The target was a HEAT repeat-containing protein from Maricaulis, or possibly one domain of it.

Target sequence: MSDTEDTVLSMIGAALHADAPGDIIAEIEAALGSDDRWVLNACILSIGHMARRFRTYPADLKARVWLAARTSSHADVLAGTLGDAESDIATFKAEAV

Starting minibinder sequence: NEEEEEEEELEESLLQLRIMIYQLLSYAQEAEKGKGKKEAIKKFKKFLKKFVKLAKKVLPPEERKEQLEYLISEIDDEEVKKIVKEYL

Here is the predicted structure of the unmutated complex.
Amino acid sequence: MSDTEDTVLSMIGAALHADAPGDIIAEIEAALGSDDRWVLNACILSIGHMARRFRTYPADLKARVWLAARTSSHADVLAGTLGDAESDIATFKAEAV
Amino acid sequence: NEEEEEEEELEESLLQLRIMIYQLLSYAQEAEKGKGKKEAIKKFKKFLKKFVKLAKKVLPPEERKEQLEYLISEIDDEEVKKIVKEYL
Repeated sequence: MSDTEDTVLSMIGAALHADAPGDIIAEIEAALGSDDRWVLNACILSIGHMARRFRTYPADLKARVWLAARTSSHADVLAGTLGDAESDIATFKAEAV
Repeated sequence: NEEEEEEEELEESLLQLRIMIYQLLSYAQEAEKGKGKKEAIKKFKKFLKKFVKLAKKVLPPEERKEQLEYLISEIDDEEVKKIVKEYL
């Protein structure tokens, strides 16, 4: 849990403090091969952070993150996080790039 | 076994609380920008209720207070600070 926790908090911290969307995208790209519940959760949340902070989201990467989450053995526990990120995209009118 | 499962559930809840702190700070930062402030505050209030509910389940009262004070220390917007102070 501590190695996973460090990874997750680093990703989310980077998403909160990044100067540009590219840094967030790079973190998601690096993590996306994982089936770890918390790593996938952090990928989804990072899309939501990007939508809130930059009013954009990476359409192709989002599709890959959503697919990974929906096909994961953890899909049930990730559903709420997917909903939160979609709500942020809608609320802050983030545009696909 | 059941003891290992309970320890894992606690650790997961503590991680979830830490993740929720980042979510709250993100909504607070968005509120500070001014554009979309109403929406950001509405989401902040909703998410704060979720945070407090989980924190009451897994944190002693003193640690809950410390987390809320940490949020206040990181937030610049006075309206958002006031919302957090209602839970102290």

All structures and binding effects described here were computed rather than measured, and the predictions may be mistaken.

## Mutant 1: K43D

K43, in the binder's second helix, formed a salt bridge with target D88, hydrogen-bonded to target S87 and lay against target T91. Replacing it with aspartate was predicted to impair binding severely, so the starting design remained the parent. D43 paired with target R52 but kept none of the lysine's contacts, and binder Y27 lost its hydrogen bond to target D88. A short, acidic side chain was probably a poor match for this acidic site.

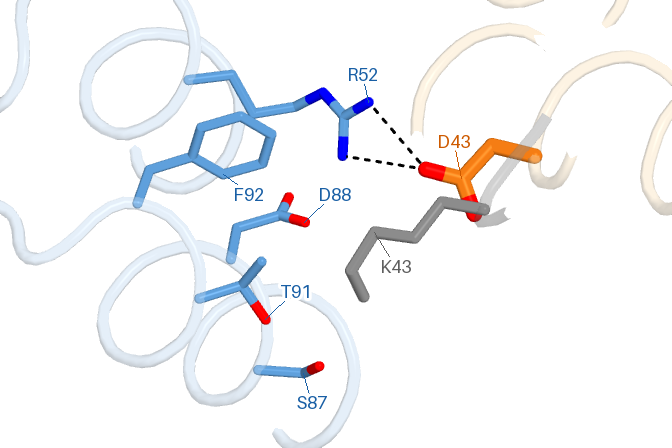
K43D, with the old side chain in gray, the new one in orange, and target R52, S87, D88, T91 and F92 in blue. In every panel, a dashed line is a polar contact in that particular model; some don't hold up in repeat predictions, and the text doesn't count them.

## Mutant 2: Q16N and S26A

Both mutations lay in the binder's first helix, where Q16 rested on target W38 and S26 hydrogen-bonded to target H49 and R52. The calculation favored the pair, which became the new parent. N16 still met target W38, A26 only grazed its neighbors, and binder E30 gained a salt bridge to target R52. The serine's hydrogen bonds were evidently dispensable, and alanine may have stabilized the helix, although the two mutations were not separated.

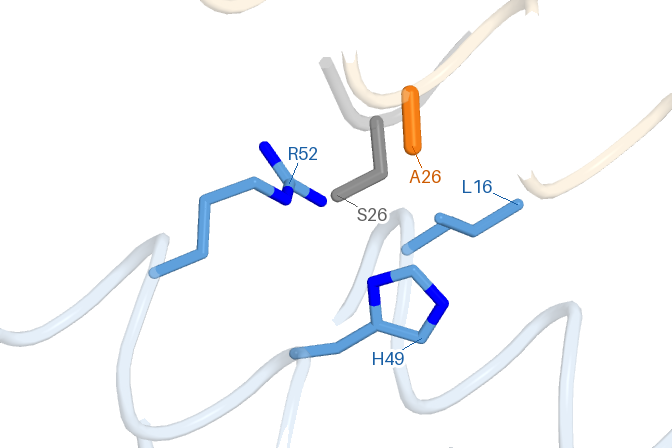
S26A beside target L16, H49 and R52.

## Mutant 3: A26V

Binder A26, in light contact with target L16, H49 and R52, was changed to valine. Binding was predicted to be greatly impaired, and alanine was retained. The mutant could not be placed reliably on the target. Valine branches next to the backbone, which may have crowded this close approach or strained the helix.

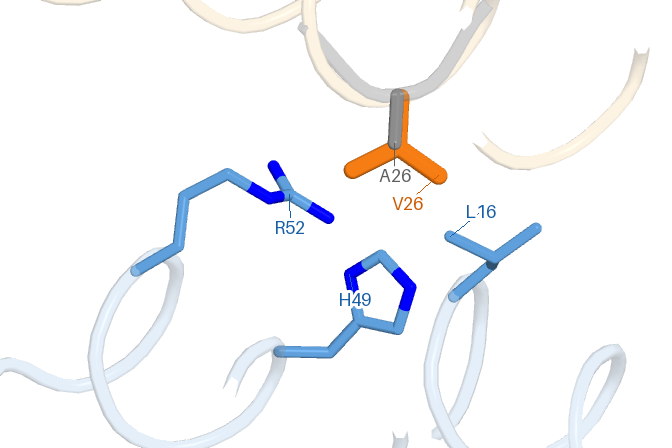
A26V superposed on the parent's pose, with target L16, H49 and R52.

## Mutant 4: R18E and F47L

Binder R18 formed a salt bridge with target E5, while F47, in the second helix, just reached target D84. The calculation strongly disfavored the double mutant, and the parent was kept. No dependable binding mode emerged. Repulsion between the new glutamate and target E5 was a plausible cause, but F47L could also have contributed.

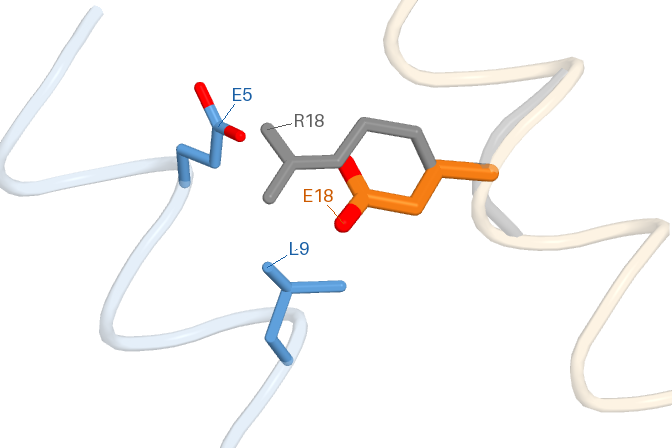
R18E superposed on the parent's pose, near target E5 and L9.

## Mutant 5: G36Y

G36, in the loop between the binder's first two helices, had no consistent contact with the target. Tyrosine at this position was predicted to improve binding greatly and was carried forward. Y36 lay against target R55, F92 and K93, while binder K50 lost a salt bridge to target D84. The ring probably covered previously unused surface, made up of an aromatic side chain and the long stems of two basic ones.

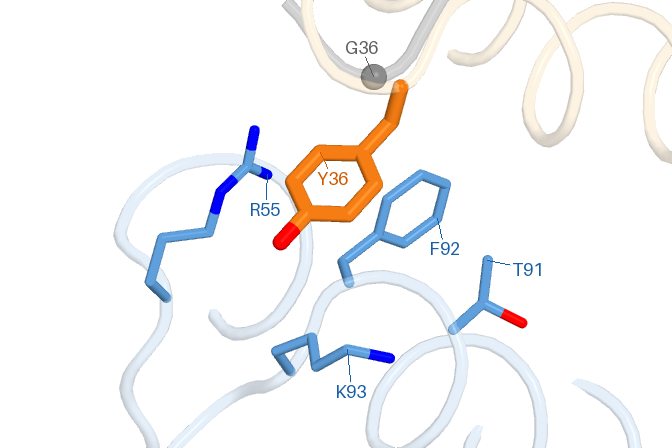
G36Y among target R55, T91, F92 and K93.

## Mutant 6: E12L, R18E, K46Q and K50E

In the parent, E12 paired with target R37 and touched target W38, R18 paired with target E5, and K46 and K50 brushed target D84. Together the mutations were predicted to impair binding substantially, and none was kept. L12 contacted target M1 and W38, and Q46 and E50 had no lasting partners. E18 touched target L9 but sat close to target E5, a likely source of repulsion, though the other mutations shared in the result.

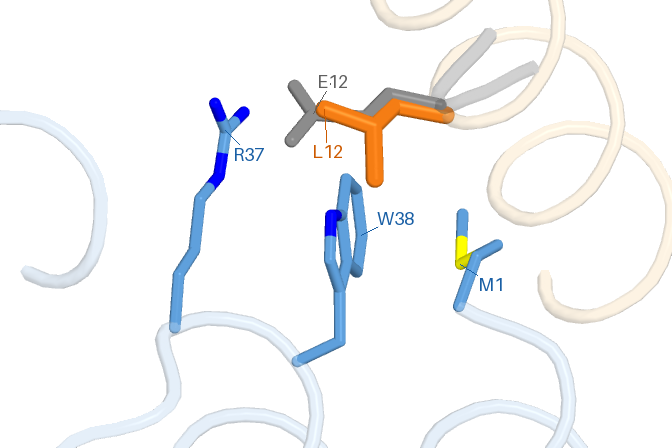
E12L with target M1, R37 and W38.

## Mutant 7: L15Y, Y36G, K43E and F47Y

Binder L15 lay against target E5 and W38, Y36 covered target R55, F92 and K93, K43 engaged target S87, D88, T91 and F92, and F47 touched target D84. This combination was heavily disfavored by the calculation and was discarded. Its position on the target was uncertain. Removing the loop tyrosine and again making position 43 acidic offered likely explanations, given mutants 5 and 1.

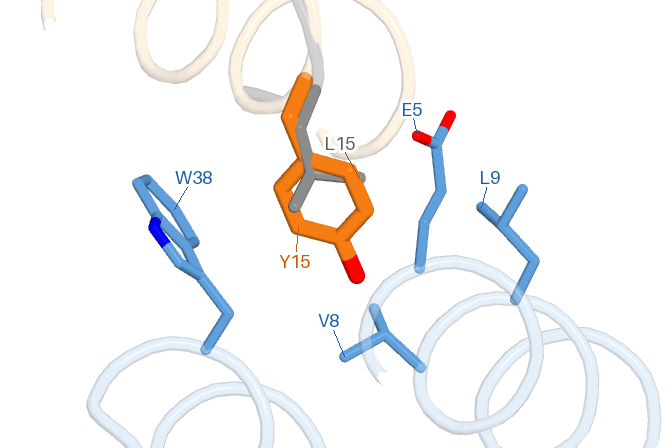
L15Y superposed on the parent's pose, with target E5, V8, L9 and W38.

## Mutant 8: N16Y, I19W, E39L and F47R

Binder N16 touched target W38, and I19 fitted among target V8, I12 and W38. In the second helix, E39 met target T91 and F47 met target D84. A large impairment of binding was predicted, leaving the parent in place. The model did not settle on a credible complex. Two bulky aromatic residues may have overfilled the space around target W38, although neither was tested alone.

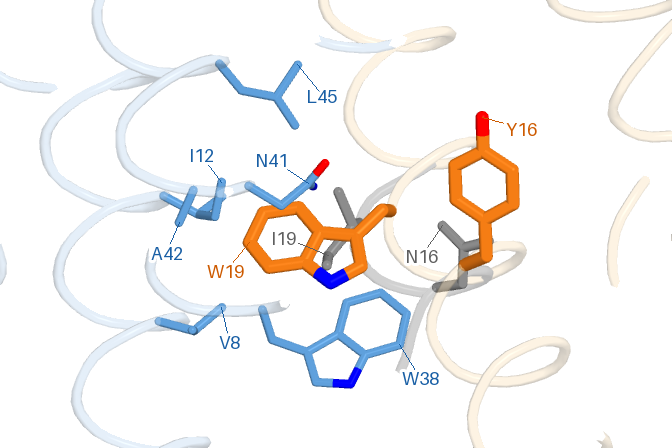
I19W and N16Y facing target V8, I12, W38, N41, A42 and L45.

## Mutant 9: L15A, Y22E, E30I and K50H

Binder L15 contacted target E5 and W38, and Y22 covered target L9, I12 and L16. E30 formed salt bridges with target R52 and R55 and touched target F92, while K50 skimmed target D84. The calculation strongly disfavored the mutant, which was not retained. No trustworthy arrangement was found, perhaps because the mutations removed nonpolar surface, put a charge against a hydrophobic patch and took an acid away from the arginines all at once.

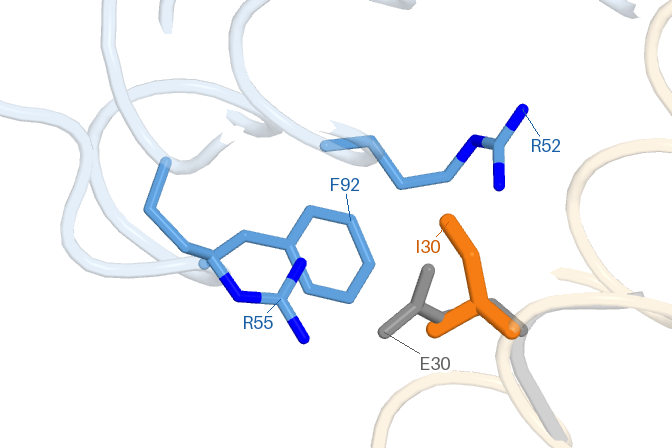
E30I superposed on the parent's pose, with target R52, R55 and F92.

## Mutant 10: Q23F and Y27K

Binder Q23 hydrogen-bonded to target H49 and touched target L45. One turn along, Y27 lay against target R52, D88 and F92 and hydrogen-bonded to that aspartate. Changing both was predicted to impair binding sharply, so both original residues stayed. The mutant lacked a well-defined placement. Phenylalanine could not supply the glutamine's hydrogen bond, and lysine would have replaced a broad ring with a positive charge near target R52. Either change might have been responsible.

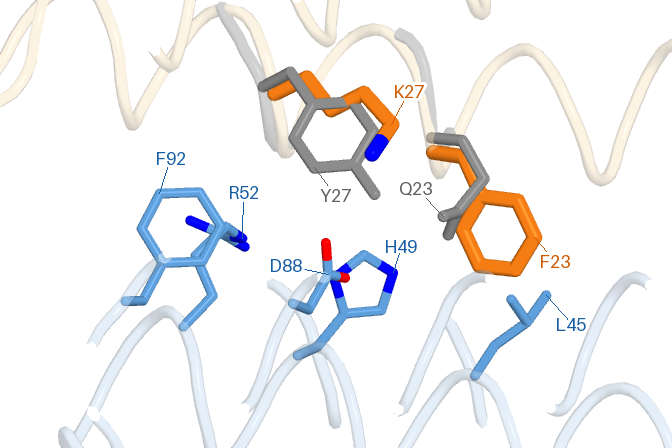
Q23F and Y27K superposed on the parent's pose, with target L45, H49, R52, D88 and F92.

## Mutant 11: R18K, A26G, F47H and E86K

Binder R18 paired with target E5, A26 lightly touched target L16, H49 and R52, and F47 rested on target D84. E86, in the fourth helix, had no regular target contact. The set was predicted to improve binding and became the parent.

K18 preserved the salt bridge and added contact with target L9, and the G26 backbone hydrogen-bonded to target R52. H47 only grazed target D84, and K86 remained off the interface. Elsewhere, binder K33 gained a hydrogen bond to the backbone of target R53, and binder E30 lost its salt bridge to target R52. A closer fit along the first helix may have helped, but no single mutation could be credited.

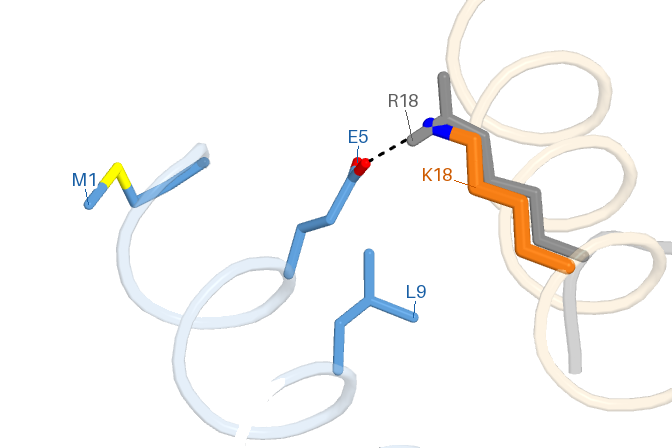
R18K with target M1, E5 and L9.

## Mutant 12: K33Q

K33, at the end of the binder's first helix, hydrogen-bonded to the backbone of target R53 but lay near the like-charged target R55. Glutamine left predicted binding essentially unchanged and was not adopted. Q33 made no persistent contact, so relief of repulsion may have offset the lost hydrogen bond, or neither mattered much.

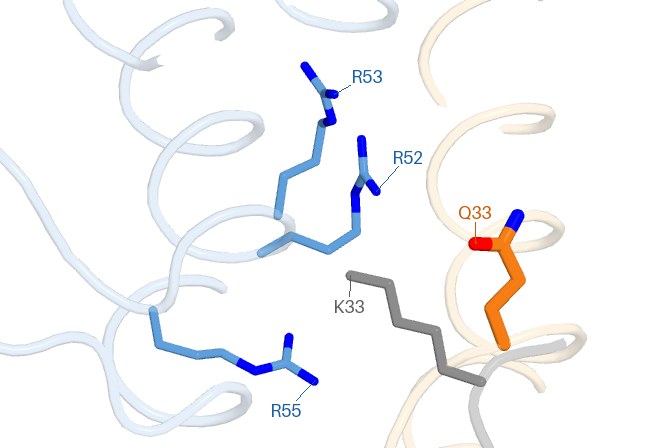
K33Q near target R52, R53 and R55.

## Mutant 13: N16D and E30A

Binder N16 touched target W38, while E30 lay against target R52 and F92 and formed a salt bridge with target R55. The pair was strongly disfavored by the calculation, and the parent stood. D16 and A30 retained the nonpolar contacts, but the salt bridge disappeared, as did the hydrogen bond from binder K33. Losing the acid beside the target's arginines was a likely cost, as was possibly placing a charge against target W38.

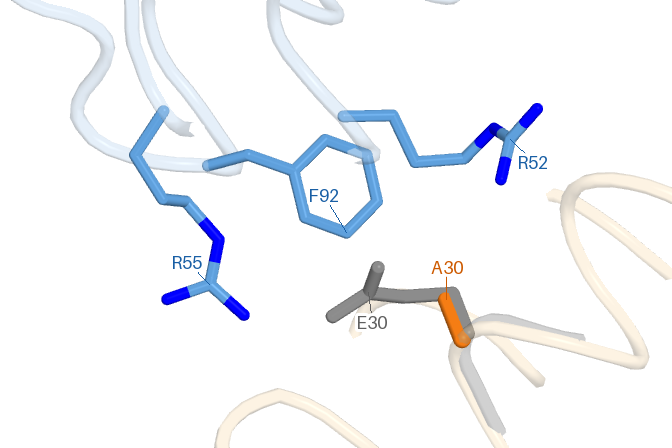
E30A with target R52, R55 and F92.

## Mutant 14: E12H

In this parent, E12 both touched and hydrogen-bonded to target W38. The calculation was about neutral toward histidine, so glutamate stayed. H12 contacted target M1 and W38 without the hydrogen bond, suggesting that this edge of the interface accepted more than one kind of side chain.

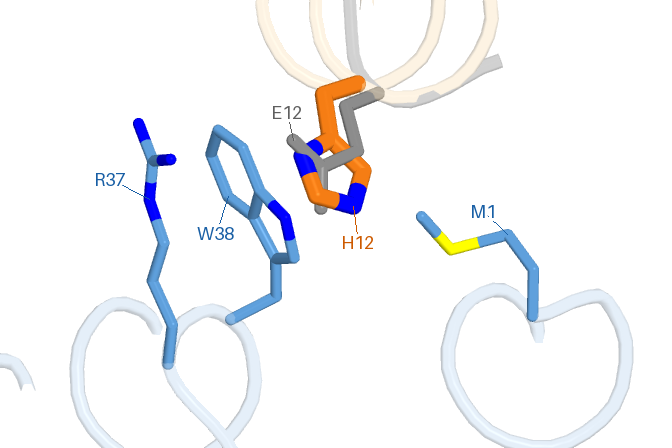
E12H beside target M1, R37 and W38.

## Mutant 15: Q29M and E39W

Binder Q29 made glancing contact with target L16, H17, R52 and R53, and E39 rested on target T91. These mutations were predicted to impair binding and were dropped. M29 met target H17, and W39 spread across target R52, T91 and F92. However, binder G26 lost its hydrogen bond to target R52, and binder Y27 lost contact with target D88. The added bulk may have disturbed interactions worth more than those it created.

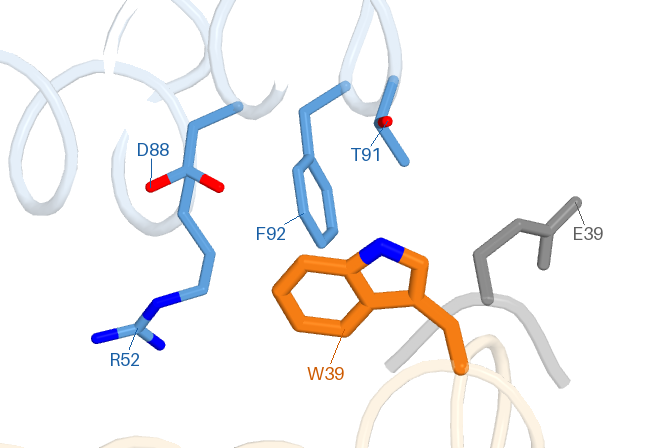
E39W with target R52, D88, T91 and F92.

## Mutant 16: G26E

Binder G26, whose backbone hydrogen-bonded to target R52, was replaced by glutamate. Little change in binding was predicted, and glycine was kept. E26 preserved that bond, added a salt bridge to target R52, touched target L16 and H49, and hydrogen-bonded to the backbone of the leucine. Binder Y27 lost contact with target F92. The cost of burying a charge may have cancelled the gains. Tolerance of glutamate also suggested that valine's problem had been its branching rather than size alone.

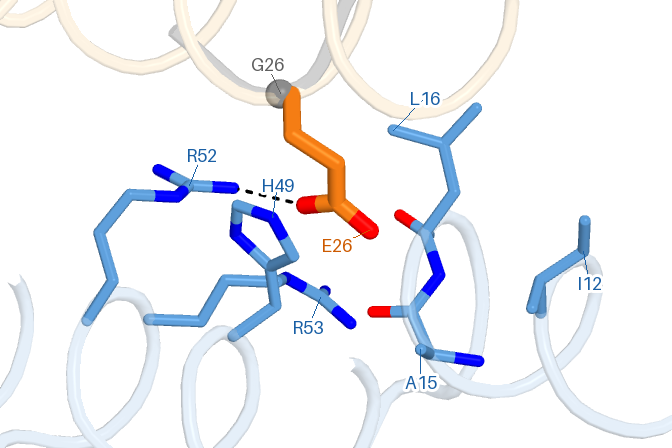
G26E among target I12, A15, L16, H49, R52 and R53.

## Mutant 17: L15W, L25Y, Y27R and Y36W

Binder L15 contacted target E5 and W38, and L25 brushed target L16. Y27 engaged target R52, D88 and F92, while Y36 covered target R55, F92 and K93. The calculation disfavored this mutant, and the parent was unchanged. W15 additionally reached target V8 and L9, Y25 had no stable contact, and W36 kept the tyrosine's partners. R27 paired with target D88 but approached target R52, and binder K18 lost its salt bridge to target E5. That repulsion and the lost bridge may have outweighed the added surface.

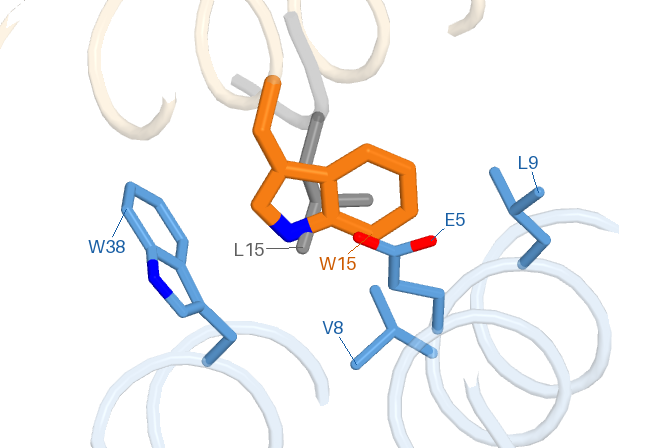
L15W with target E5, V8, L9 and W38.

## Mutant 18: K33E

The charge of binder K33, which hydrogen-bonded to the backbone of target R53 and lay close to target R55, was reversed. Binding was predicted to be about the same, and lysine remained. E33 formed no durable contact despite the nearby arginines. Together with K33Q, this suggested that the position contributed little.

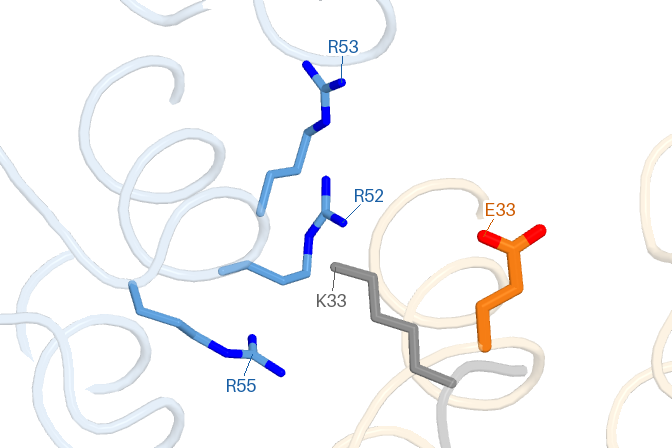
K33E near target R52, R53 and R55.

## What the predictions favored

The best design was mutant 11, which differed from the start by Q16N, R18K, S26G, G36Y, F47H and E86K. Its modelled interface was confidently placed, and it was predicted to bind far better than the starting design.

Final minibinder sequence: NEEEEEEEELEESLLNLKIMIYQLLGYAQEAEKGKYKKEAIKKFKKHLKKFVKLAKKVLPPEERKEQLEYLISEIDDEEVKKIVKKYL

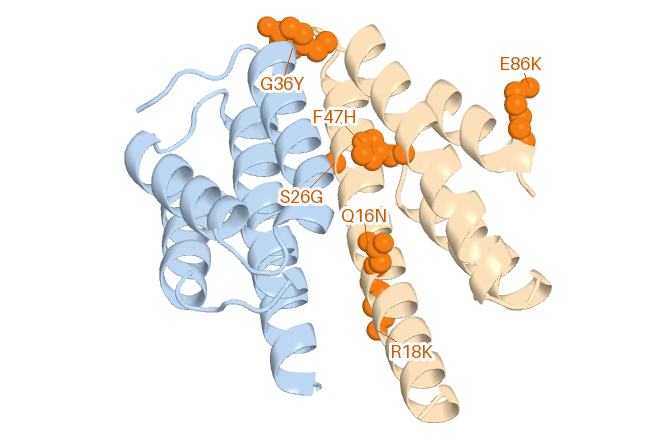
The final complex, with the target in pale blue, the binder in pale orange, and side chains that differ from the start as orange spheres.

The predictions favored a first helix that laid L15, I19 and Y22 across the nonpolar surface of target V8, L9, I12, L16 and W38, flanked by a compact, neutral residue at binder position 16 and a basic one at 18 facing target E5. Further along, binder Q23 hydrogen-bonded to target H49, Y27 lay between target R52, D88 and F92, and E30 paired with target R55. Support for these choices came from the modelled contacts and from combined mutations, so their individual importance remained uncertain.

Single mutations gave the clearest guidance. The calculation favored tyrosine at binder position 36, against target R55, F92 and K93, and lysine rather than aspartate at 43, opposite target D88. Position 26 accepted glycine, alanine or glutamate but not the branched valine, while positions 12 and 33 tolerated their individual substitutions. The predictions argued against placing like charges opposite target E5, R52 or D88, and against bulky additions that gained surface while disrupting existing polar contacts.